Nanobody variants against a Bacteroidota single-stranded DNA-binding protein

Target sequence: MEIIGRVTKDAQVRKLKDGRELVAFSIAINDHYKTKSGEKREETTYINCSYWVNVKAAELIRKGGIVSLFGRIGLNAYKSMDGDFHAHLTFHVNAFKVIAQQKKGTAKEYQPVSAGADNDDLPF

Starting nanobody, numbered sequentially along the chain: DVQLQASGGGSVQAGGSLRLSCVASQNVDDFWDVGWYRQVPGSQRERVALIEYDKTSYAGSVEGRFTISRDNAKNSIYLQMNNLKPEDSAVYYCRAYDYEDYWGQGTQVTVSS

The predicted pose of the binder on its target:
Amino acid sequence: MEIIGRVTKDAQVRKLKDGRELVAFSIAINDHYKTKSGEKREETTYINCSYWVNVKAAELIRKGGIVSLFGRIGLNAYKSMDGDFHAHLTFHVNAFKVIAQQKKGTAKEYQPVSAGADNDDLPF
Amino acid sequence: DVQLQASGGGSVQAGGSLRLSCVASQNVDDFWDVGWYRQVPGSQRERVALIEYDKTSYAGSVEGRFTISRDNAKNSIYLQMNNLKPEDSAVYYCRAYDYEDYWGQGTQVTVSS
Repeated sequence: MEIIGRVTKDAQVRKLKDGRELVAFSIAINDHYKTKSGEKREETTYINCSYWVNVKAAELIRKGGIVSLFGRIGLNAYKSMDGDFHAHLTFHVNAFKVIAQQKKGTAKEYQPVSAGADNDDLPF
Repeated sequence: DVQLQASGGGSVQAGGSLRLSCVASQNVDDFWDVGWYRQVPGSQRERVALIEYDKTSYAGSVEGRFTISRDNAKNSIYLQMNNLKPEDSAVYYCRAYDYEDYWGQGTQVTVSS
């Protein structure tokens, strides 16, 4: 499964209690449409992403960047003590490609990037 | 290594206010979510307030009385607690979550009638 989105925070290397490390980040998928009355609307879907293959990928996955992710979508759901239901979309990343990086100080202006994230394509 | 330091607890009379603070060792936007939880002795820790990306949510028992906020420049999250009730008495913990859980040490809130 492939998904494409904008990185919403700089990717972070996280160390688990058992000593394993991962790259944690998030993407936003924006949807723009008009209602029947012509009103412009924006819907944003956030996805919690984890990448386990190489922690140096955190250097490539930066806020504002556009990434293509290959992996598995999932759902992390829980019920609060008040009975409210809460859920988050998750994505287990097997490979990634940085499609573009946001230029510093410019909204929505991007530079094309070709760096990839399968084990053979990482620049480190 | 993520560290969280909670403060601002204390004793107040019912109807009073307190503001809790939690200082993180890094930018609070670096996490999938941040929030406040509370626990009374003998009970499970319950969610009070949460920031997830651009959305906030509250437990029904505190909605309209409590406000969560963040200040990224100070690596901090806050809980403004107004119109406090005796049932709000608990140890309050801040949490940051990014596949792994990071917890503050807790700060005691005691509300007397």

All structures and outcomes here come from a structural model, so treat them as plausible predictions that no experiment has checked.

1. The first variant is p.Leu50Asp/p.Tyr53Phe/p.Tyr102Leu. Binder Tyr53, in CDR2, lies against target Ser26 and Tyr46 and hydrogen-bonds to Asn48, while Leu50 grazes target Tyr78 and Tyr102 grazes target Arg14 and Lys15. It ranks far lower than the starting sequence, with no reliable docking. Phenylalanine lacks tyrosine's hydrogen-bonding hydroxyl, but any of the substitutions could be responsible.

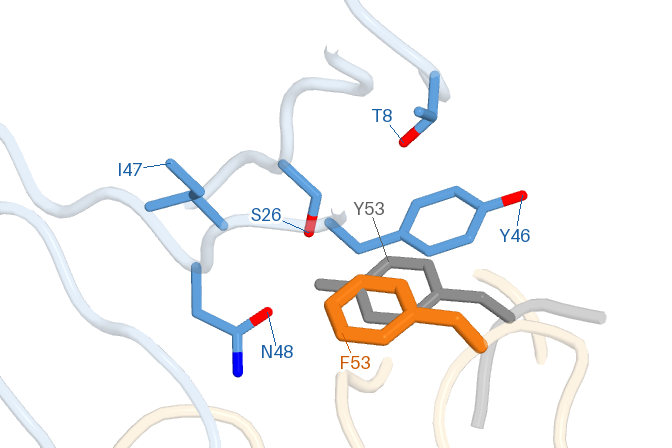
Close-up of p.Tyr53Phe near target Ser26, Tyr46 and Asn48, with the old side chain gray, the new one orange and target residues blue. Each close-up shows one of several predicted models, with close polar atoms joined by dashes; only those that persist from model to model count as bonds in the text.

2. In p.Trp32Asn/p.Tyr53Asn/p.Asp54Trp, Tyr53 changes alongside Asp54, which hydrogen-bonds to target Tyr46, and CDR1's Trp32, which covers target Ala24, Asn48 and Cys49 and bonds to the Phe25 backbone. The ranking is far lower, and the pose is uncertain. Small asparagines probably cannot cover the strands as the rings do.

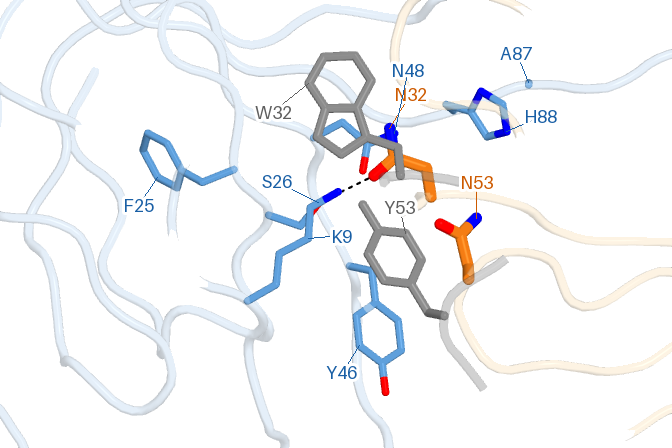
Substitutions p.Trp32Asn/p.Tyr53Asn with target Phe25, Tyr46 and Asn48.

3. Next, p.Phe31Ala/p.Trp32Tyr/p.Tyr99Phe changes Trp32 together with Phe31, which rests on target Arg14, and CDR3's Tyr99, which meets target Leu16, Leu22 and Trp52. This ranks far lower. The nanobody shifts: Ala31 only skims target Ser26 and Asn48, Tyr32 moves onto Arg14, and Phe99 sits on Leu22, Ala24 and Ser50. Binder Gln26 loses its bonds to target Gln12 and Arg14, perhaps because CDR1 settles differently without the Phe31 ring.

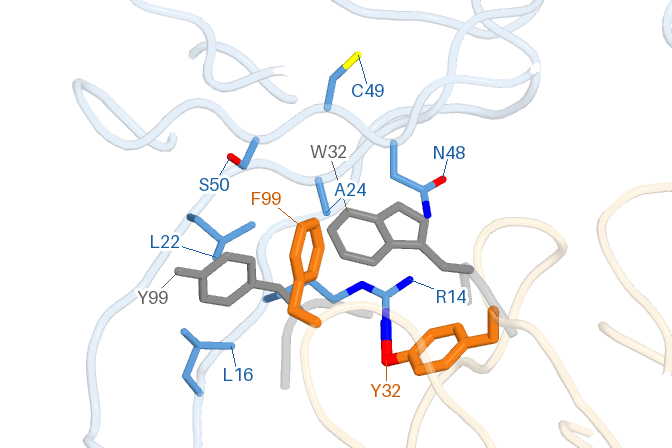
Substitutions p.Trp32Tyr/p.Tyr99Phe with target Arg14, Leu22, Ala24 and Ser50.

4. Variant p.Asp98Gln/p.Tyr99Trp/p.Glu100Tyr rewrites CDR3, where Asp98 forms salt bridges with target Lys9 and Arg14, and Tyr99 and Glu100 both touch target Leu16. It comes out far lower. The new rings keep Leu16 and Gln98 hydrogen-bonds to Arg14, but the salt bridges go, as do binder Asp30's backbone bonds. A neutral amide is probably a poorer partner for this basic patch.

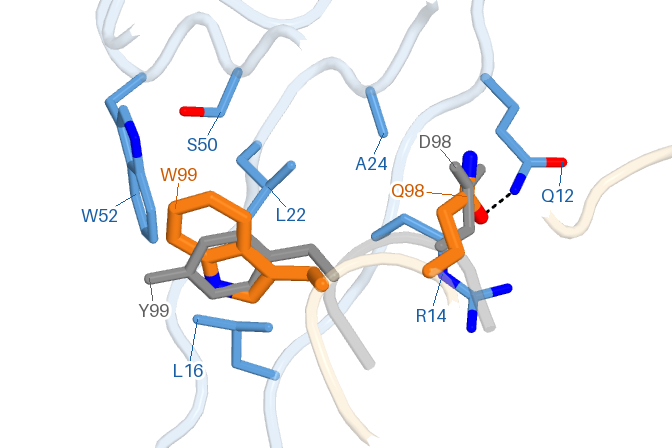
Substitutions p.Asp98Gln/p.Tyr99Trp with target Arg14, Leu16 and Trp52.

5. With p.Asp30Pro/p.Phe31Asp/p.Tyr53Phe, Phe31 and Tyr53 change along with Asp30, which leans on target Gln12 and hydrogen-bonds through its backbone to Lys9 and Arg14. The variant ranks far lower and has no dependable pose. Proline may distort that backbone, and aspartate offers Arg14 charge but no flat face.

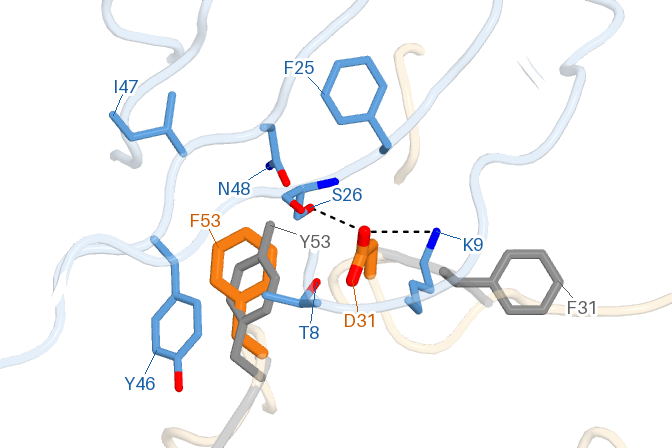
Substitutions p.Phe31Asp/p.Tyr53Phe with target Lys9, Ser26, Tyr46 and Asn48.

6. The pair p.Tyr53Gln/p.Glu100Pro replaces the ring on target Ser26, Tyr46 and Asn48 and the acid on target Leu16. It ranks higher and becomes the parent sequence. Gln53 hydrogen-bonds to target Ser26 and still touches Tyr46, while Pro100 nestles against both Arg14 and Leu16. Proline may stiffen CDR3 and suit the leucine better than a carboxylate, though neither substitution is tested alone.

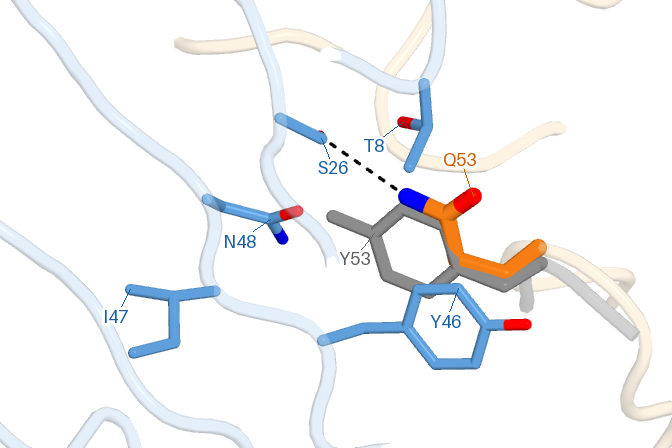
Substitution p.Tyr53Gln with target Ser26, Tyr46 and Asn48.

7. Variant p.Asp29Glu/p.Asp30Tyr/p.Pro100Leu alters Asp29, which brushes target Lys9, Asp30, bonded to Lys9 and Arg14, and the new proline. It ranks far lower than the parent sequence. Glu29 gains a salt bridge to target Lys63 and Leu100 keeps the proline's partners, but Tyr30 lies on Asp10 and Gln12 without the backbone bonds. Binder Phe31 also leaves Arg14, suggesting that CDR1 is unseated.

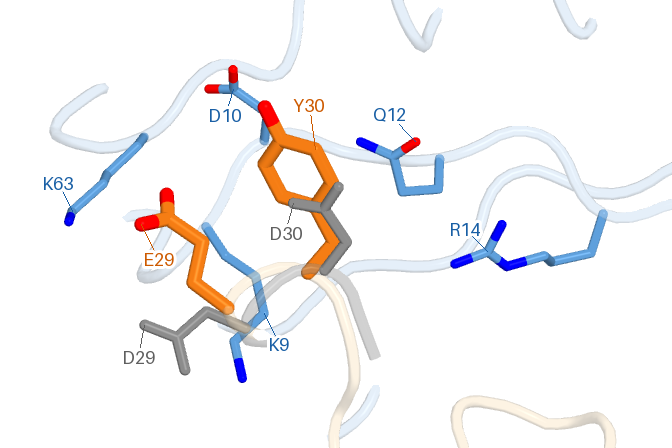
Substitutions p.Asp29Glu/p.Asp30Tyr with target Lys9, Asp10, Gln12 and Lys63.

8. In p.Tyr99Phe/p.Pro100Asp, the residues replaced cover target Leu16, Leu22, Trp52 and Arg14. The result ranks lower. In a shifted pose, Phe99 trades target Trp52 for Ala24 and Ser50, and Asp100 turns to Lys17, bonding to its backbone. Binder Gln26, Asp30 and Phe31 all lose contacts with Arg14, which may outweigh the gains.

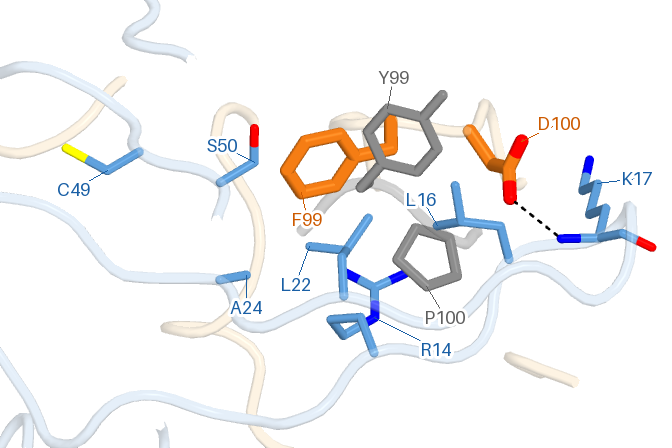
Substitutions p.Tyr99Phe/p.Pro100Asp with target Leu16, Lys17, Leu22 and Ser50.

9. Variant p.Asp54Ile/p.Pro100Met swaps the acid bonded to target Tyr46 and the proline on target Arg14 and Leu16. It falls far lower in the ranking. Ile54 hardly reaches Tyr46, and although Met100 keeps both partners, binder Asp30 and Phe31 lose their hold on Arg14. Proline's shape may matter more than hydrophobicity alone.

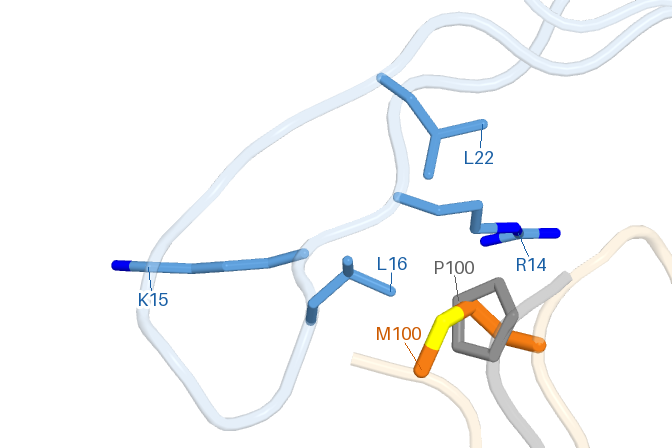
Substitution p.Pro100Met with target Arg14 and Leu16.

10. The substitutions p.Asp30Gln/p.Phe31Tyr affect the CDR1 pair facing target Lys9, Gln12 and Arg14. Together they rank far lower, and no trustworthy complex emerges. Even modest changes seem costly here, whether through the lost charge or the added hydroxyl.

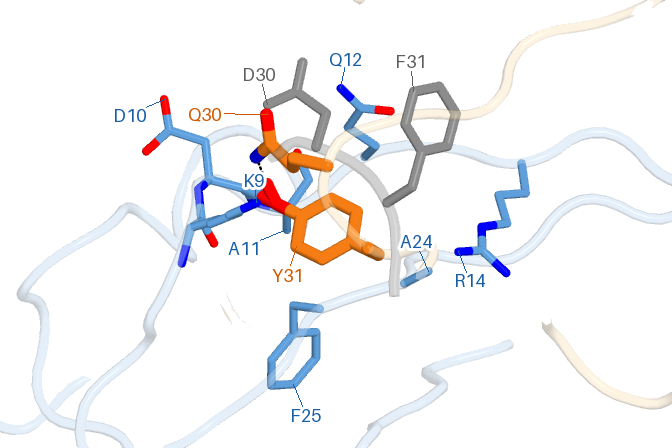
Substitutions p.Asp30Gln/p.Phe31Tyr with target Lys9, Gln12 and Arg14.

11. Next is p.Trp32Tyr/p.Glu52Tyr/p.Asp54Thr. In the parent sequence, Trp32 covers target Ala24 and Asn48 through Ser50, Glu52 just brushes target His88, and Asp54 bonds to target Tyr46. This variant ranks higher and takes over as the parent sequence. Tyr32 contacts target Lys9, Ala24, Phe25 and Asn48 and bonds to the Cys49 backbone. Tyr52 spans target Tyr46, Asn48 and His88, hydrogen-bonding to Asn48, while Thr54 makes little contact. Rings with polar tips plausibly suit this mixed aromatic and polar surface, although the credit cannot be divided.

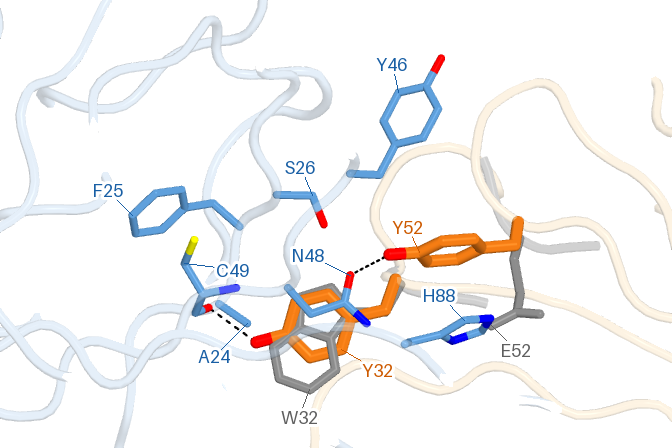
Substitutions p.Trp32Tyr/p.Glu52Tyr with target Phe25, Tyr46, Asn48, Cys49 and His88.

12. Variant p.Tyr52Trp/p.Ser57Gly changes the ring across target Tyr46, Asn48 and His88, plus a serine with no lasting target contact. It ranks lower than the new parent sequence. Binder Trp52 keeps only His88, so the bulkier indole probably fits less well, though glycine could also loosen CDR2.

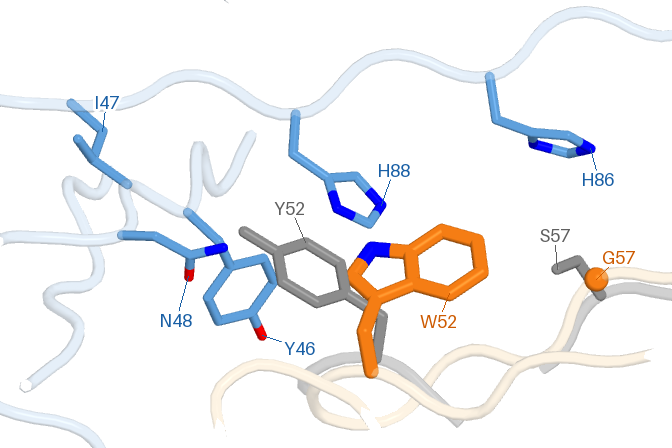
Substitutions p.Tyr52Trp/p.Ser57Gly with target Tyr46, Asn48 and His88.

13. With p.Tyr32Trp/p.Gln53Tyr/p.Pro100Glu, starting residues return in place of Tyr32, bonded to the target Cys49 backbone, Gln53, now bonded to target Thr8, and Pro100, on target Arg14 and Leu16. The combination ranks lower. Trp32 moves toward target Asn76, His88 and Thr90, and Glu100 exchanges Arg14 for Lys17. Tyr53 bonds to target Asn48 and His88 while binder Tyr52 loses Tyr46, so the neighboring rings may compete.

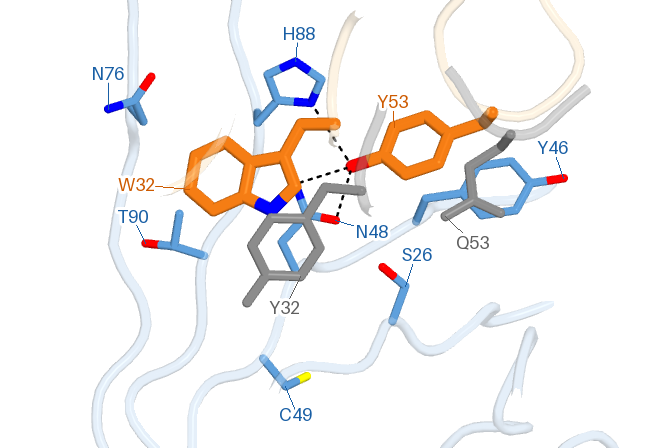
Substitutions p.Tyr32Trp/p.Gln53Tyr with target Tyr46, Asn48, Asn76 and His88.

14. In p.Asp30Phe/p.Leu50Ile/p.Tyr99Leu, the old residues are Asp30, bonded to target Lys9 and Arg14, Leu50, skimming target His88, and Tyr99, on target Leu16, Leu22 and Trp52. Its rank is far lower, with no convincing placement. Removing an acid beside basic residues and a ring from a hydrophobic patch could each contribute.

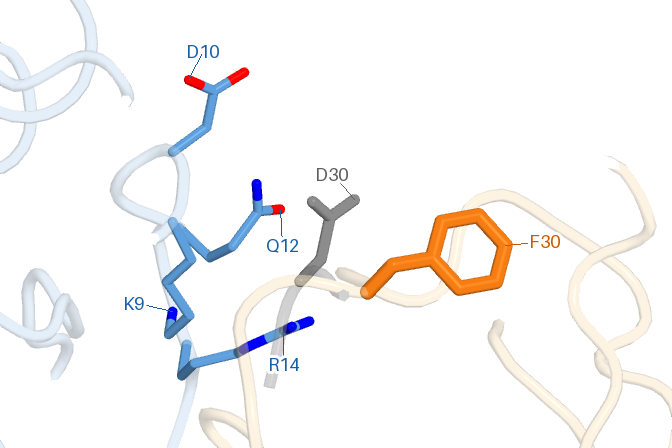
Substitution p.Asp30Phe, overlaid on the parent sequence's pose, with target Lys9, Gln12 and Arg14.

15. Variant p.Asp30Gln/p.Phe31Leu/p.Tyr32Val replaces the CDR1 stretch running from target Lys9 and Arg14 to Asn48 and Cys49. It ranks far lower, and its docking is unresolved. Leucine and valine remain hydrophobic but likely cannot supply the rings' flat faces or tyrosine's hydrogen bond.

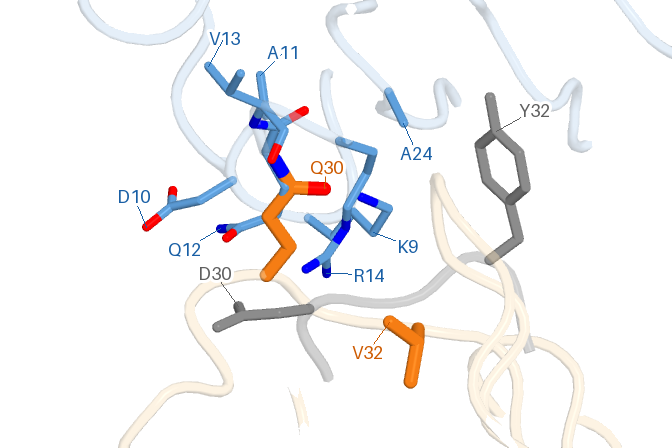
Substitutions p.Asp30Gln/p.Tyr32Val, overlaid on the parent sequence's pose, with target Lys9, Arg14 and Ala24.

16. The pair p.Phe31Lys/p.Tyr52Trp changes the rings on target Arg14 and on target Tyr46, Asn48 and His88. This lands far lower, without a credible pose. Variant 12 carries the same tryptophan with a smaller drop, which points to Lys31, possibly repelled by target Arg14 and Lys9.

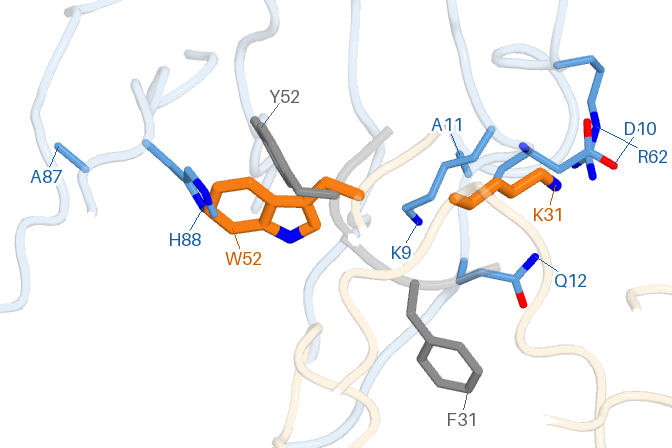
Substitutions p.Phe31Lys/p.Tyr52Trp, overlaid on the parent sequence's pose, with target Lys9, Gln12 and His88.

17. Variant p.Thr54Ile/p.Tyr58Arg involves a threonine grazing target Tyr46 and a tyrosine with no persistent target contact. It ranks lower. Ile54 likewise grazes Tyr46, and Arg58 only brushes target Asp82. Binder Tyr52 loses its bond to target Asn48, though the new contacts do not explain why.

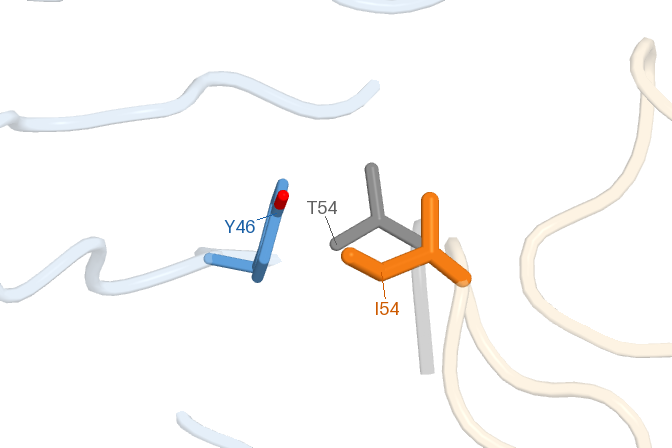
Substitution p.Thr54Ile with target Tyr46.

18. In p.Phe31Leu/p.Asp33Phe/p.Tyr52Trp, Phe31 on target Arg14 and Tyr52 on target Tyr46, Asn48 and His88 change along with Asp33, which lightly touches His88. The variant ranks far lower, and its position is again uncertain. Losing the Phe31 ring is one suspect, and crowding near target His88 is another.

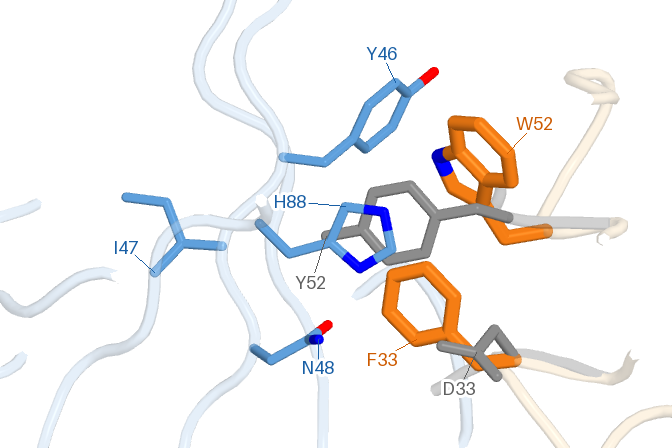
Substitutions p.Asp33Phe/p.Tyr52Trp, overlaid on the parent sequence's pose, with target Tyr46, Asn48 and His88.

The best design overall is variant 11, which carries p.Trp32Tyr/p.Glu52Tyr/p.Tyr53Gln/p.Asp54Thr/p.Glu100Pro relative to the start. It ranks far higher than the starting sequence, and its interface is predicted with confidence.

Final sequence: DVQLQASGGGSVQAGGSLRLSCVASQNVDDFYDVGWYRQVPGSQRERVALIYQTKTSYAGSVEGRFTISRDNAKNSIYLQMNNLKPEDSAVYYCRAYDYPDYWGQGTQVTVSS

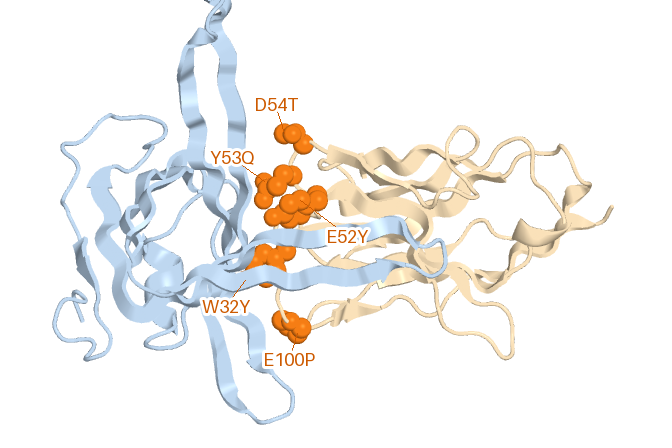
The final complex, with the target pale blue, the binder pale orange and side chains that differ from the start as orange spheres.

The predictions favor a binder that surrounds the target's basic patch at Lys9 and Arg14. Binder Asp98 supplies the salt bridges, Asp30 the backbone hydrogen bonds, Phe31 a flat face against Arg14, and Gln26 hydrogen bonds to Gln12 and Arg14. Beside that, target Leu16, Leu22 and Trp52 suit a tyrosine at binder position 99, followed by a compact, rigid proline at 100.

On the strands around target Tyr46, Asn48 and Cys49, the favored arrangement is tyrosine at binder positions 32 and 52, each combining packing with a hydrogen bond, with glutamine at 53 and a small threonine at 54.

Avoid disturbing binder Asp30 or Phe31, since every variant changing either ranks far lower. The predictions also discourage neutralizing Asp98, replacing Tyr99 or Pro100, and using tryptophan at 52 or isoleucine at 54. Because every variant combines substitutions, these preferences are inferences from recurring patterns.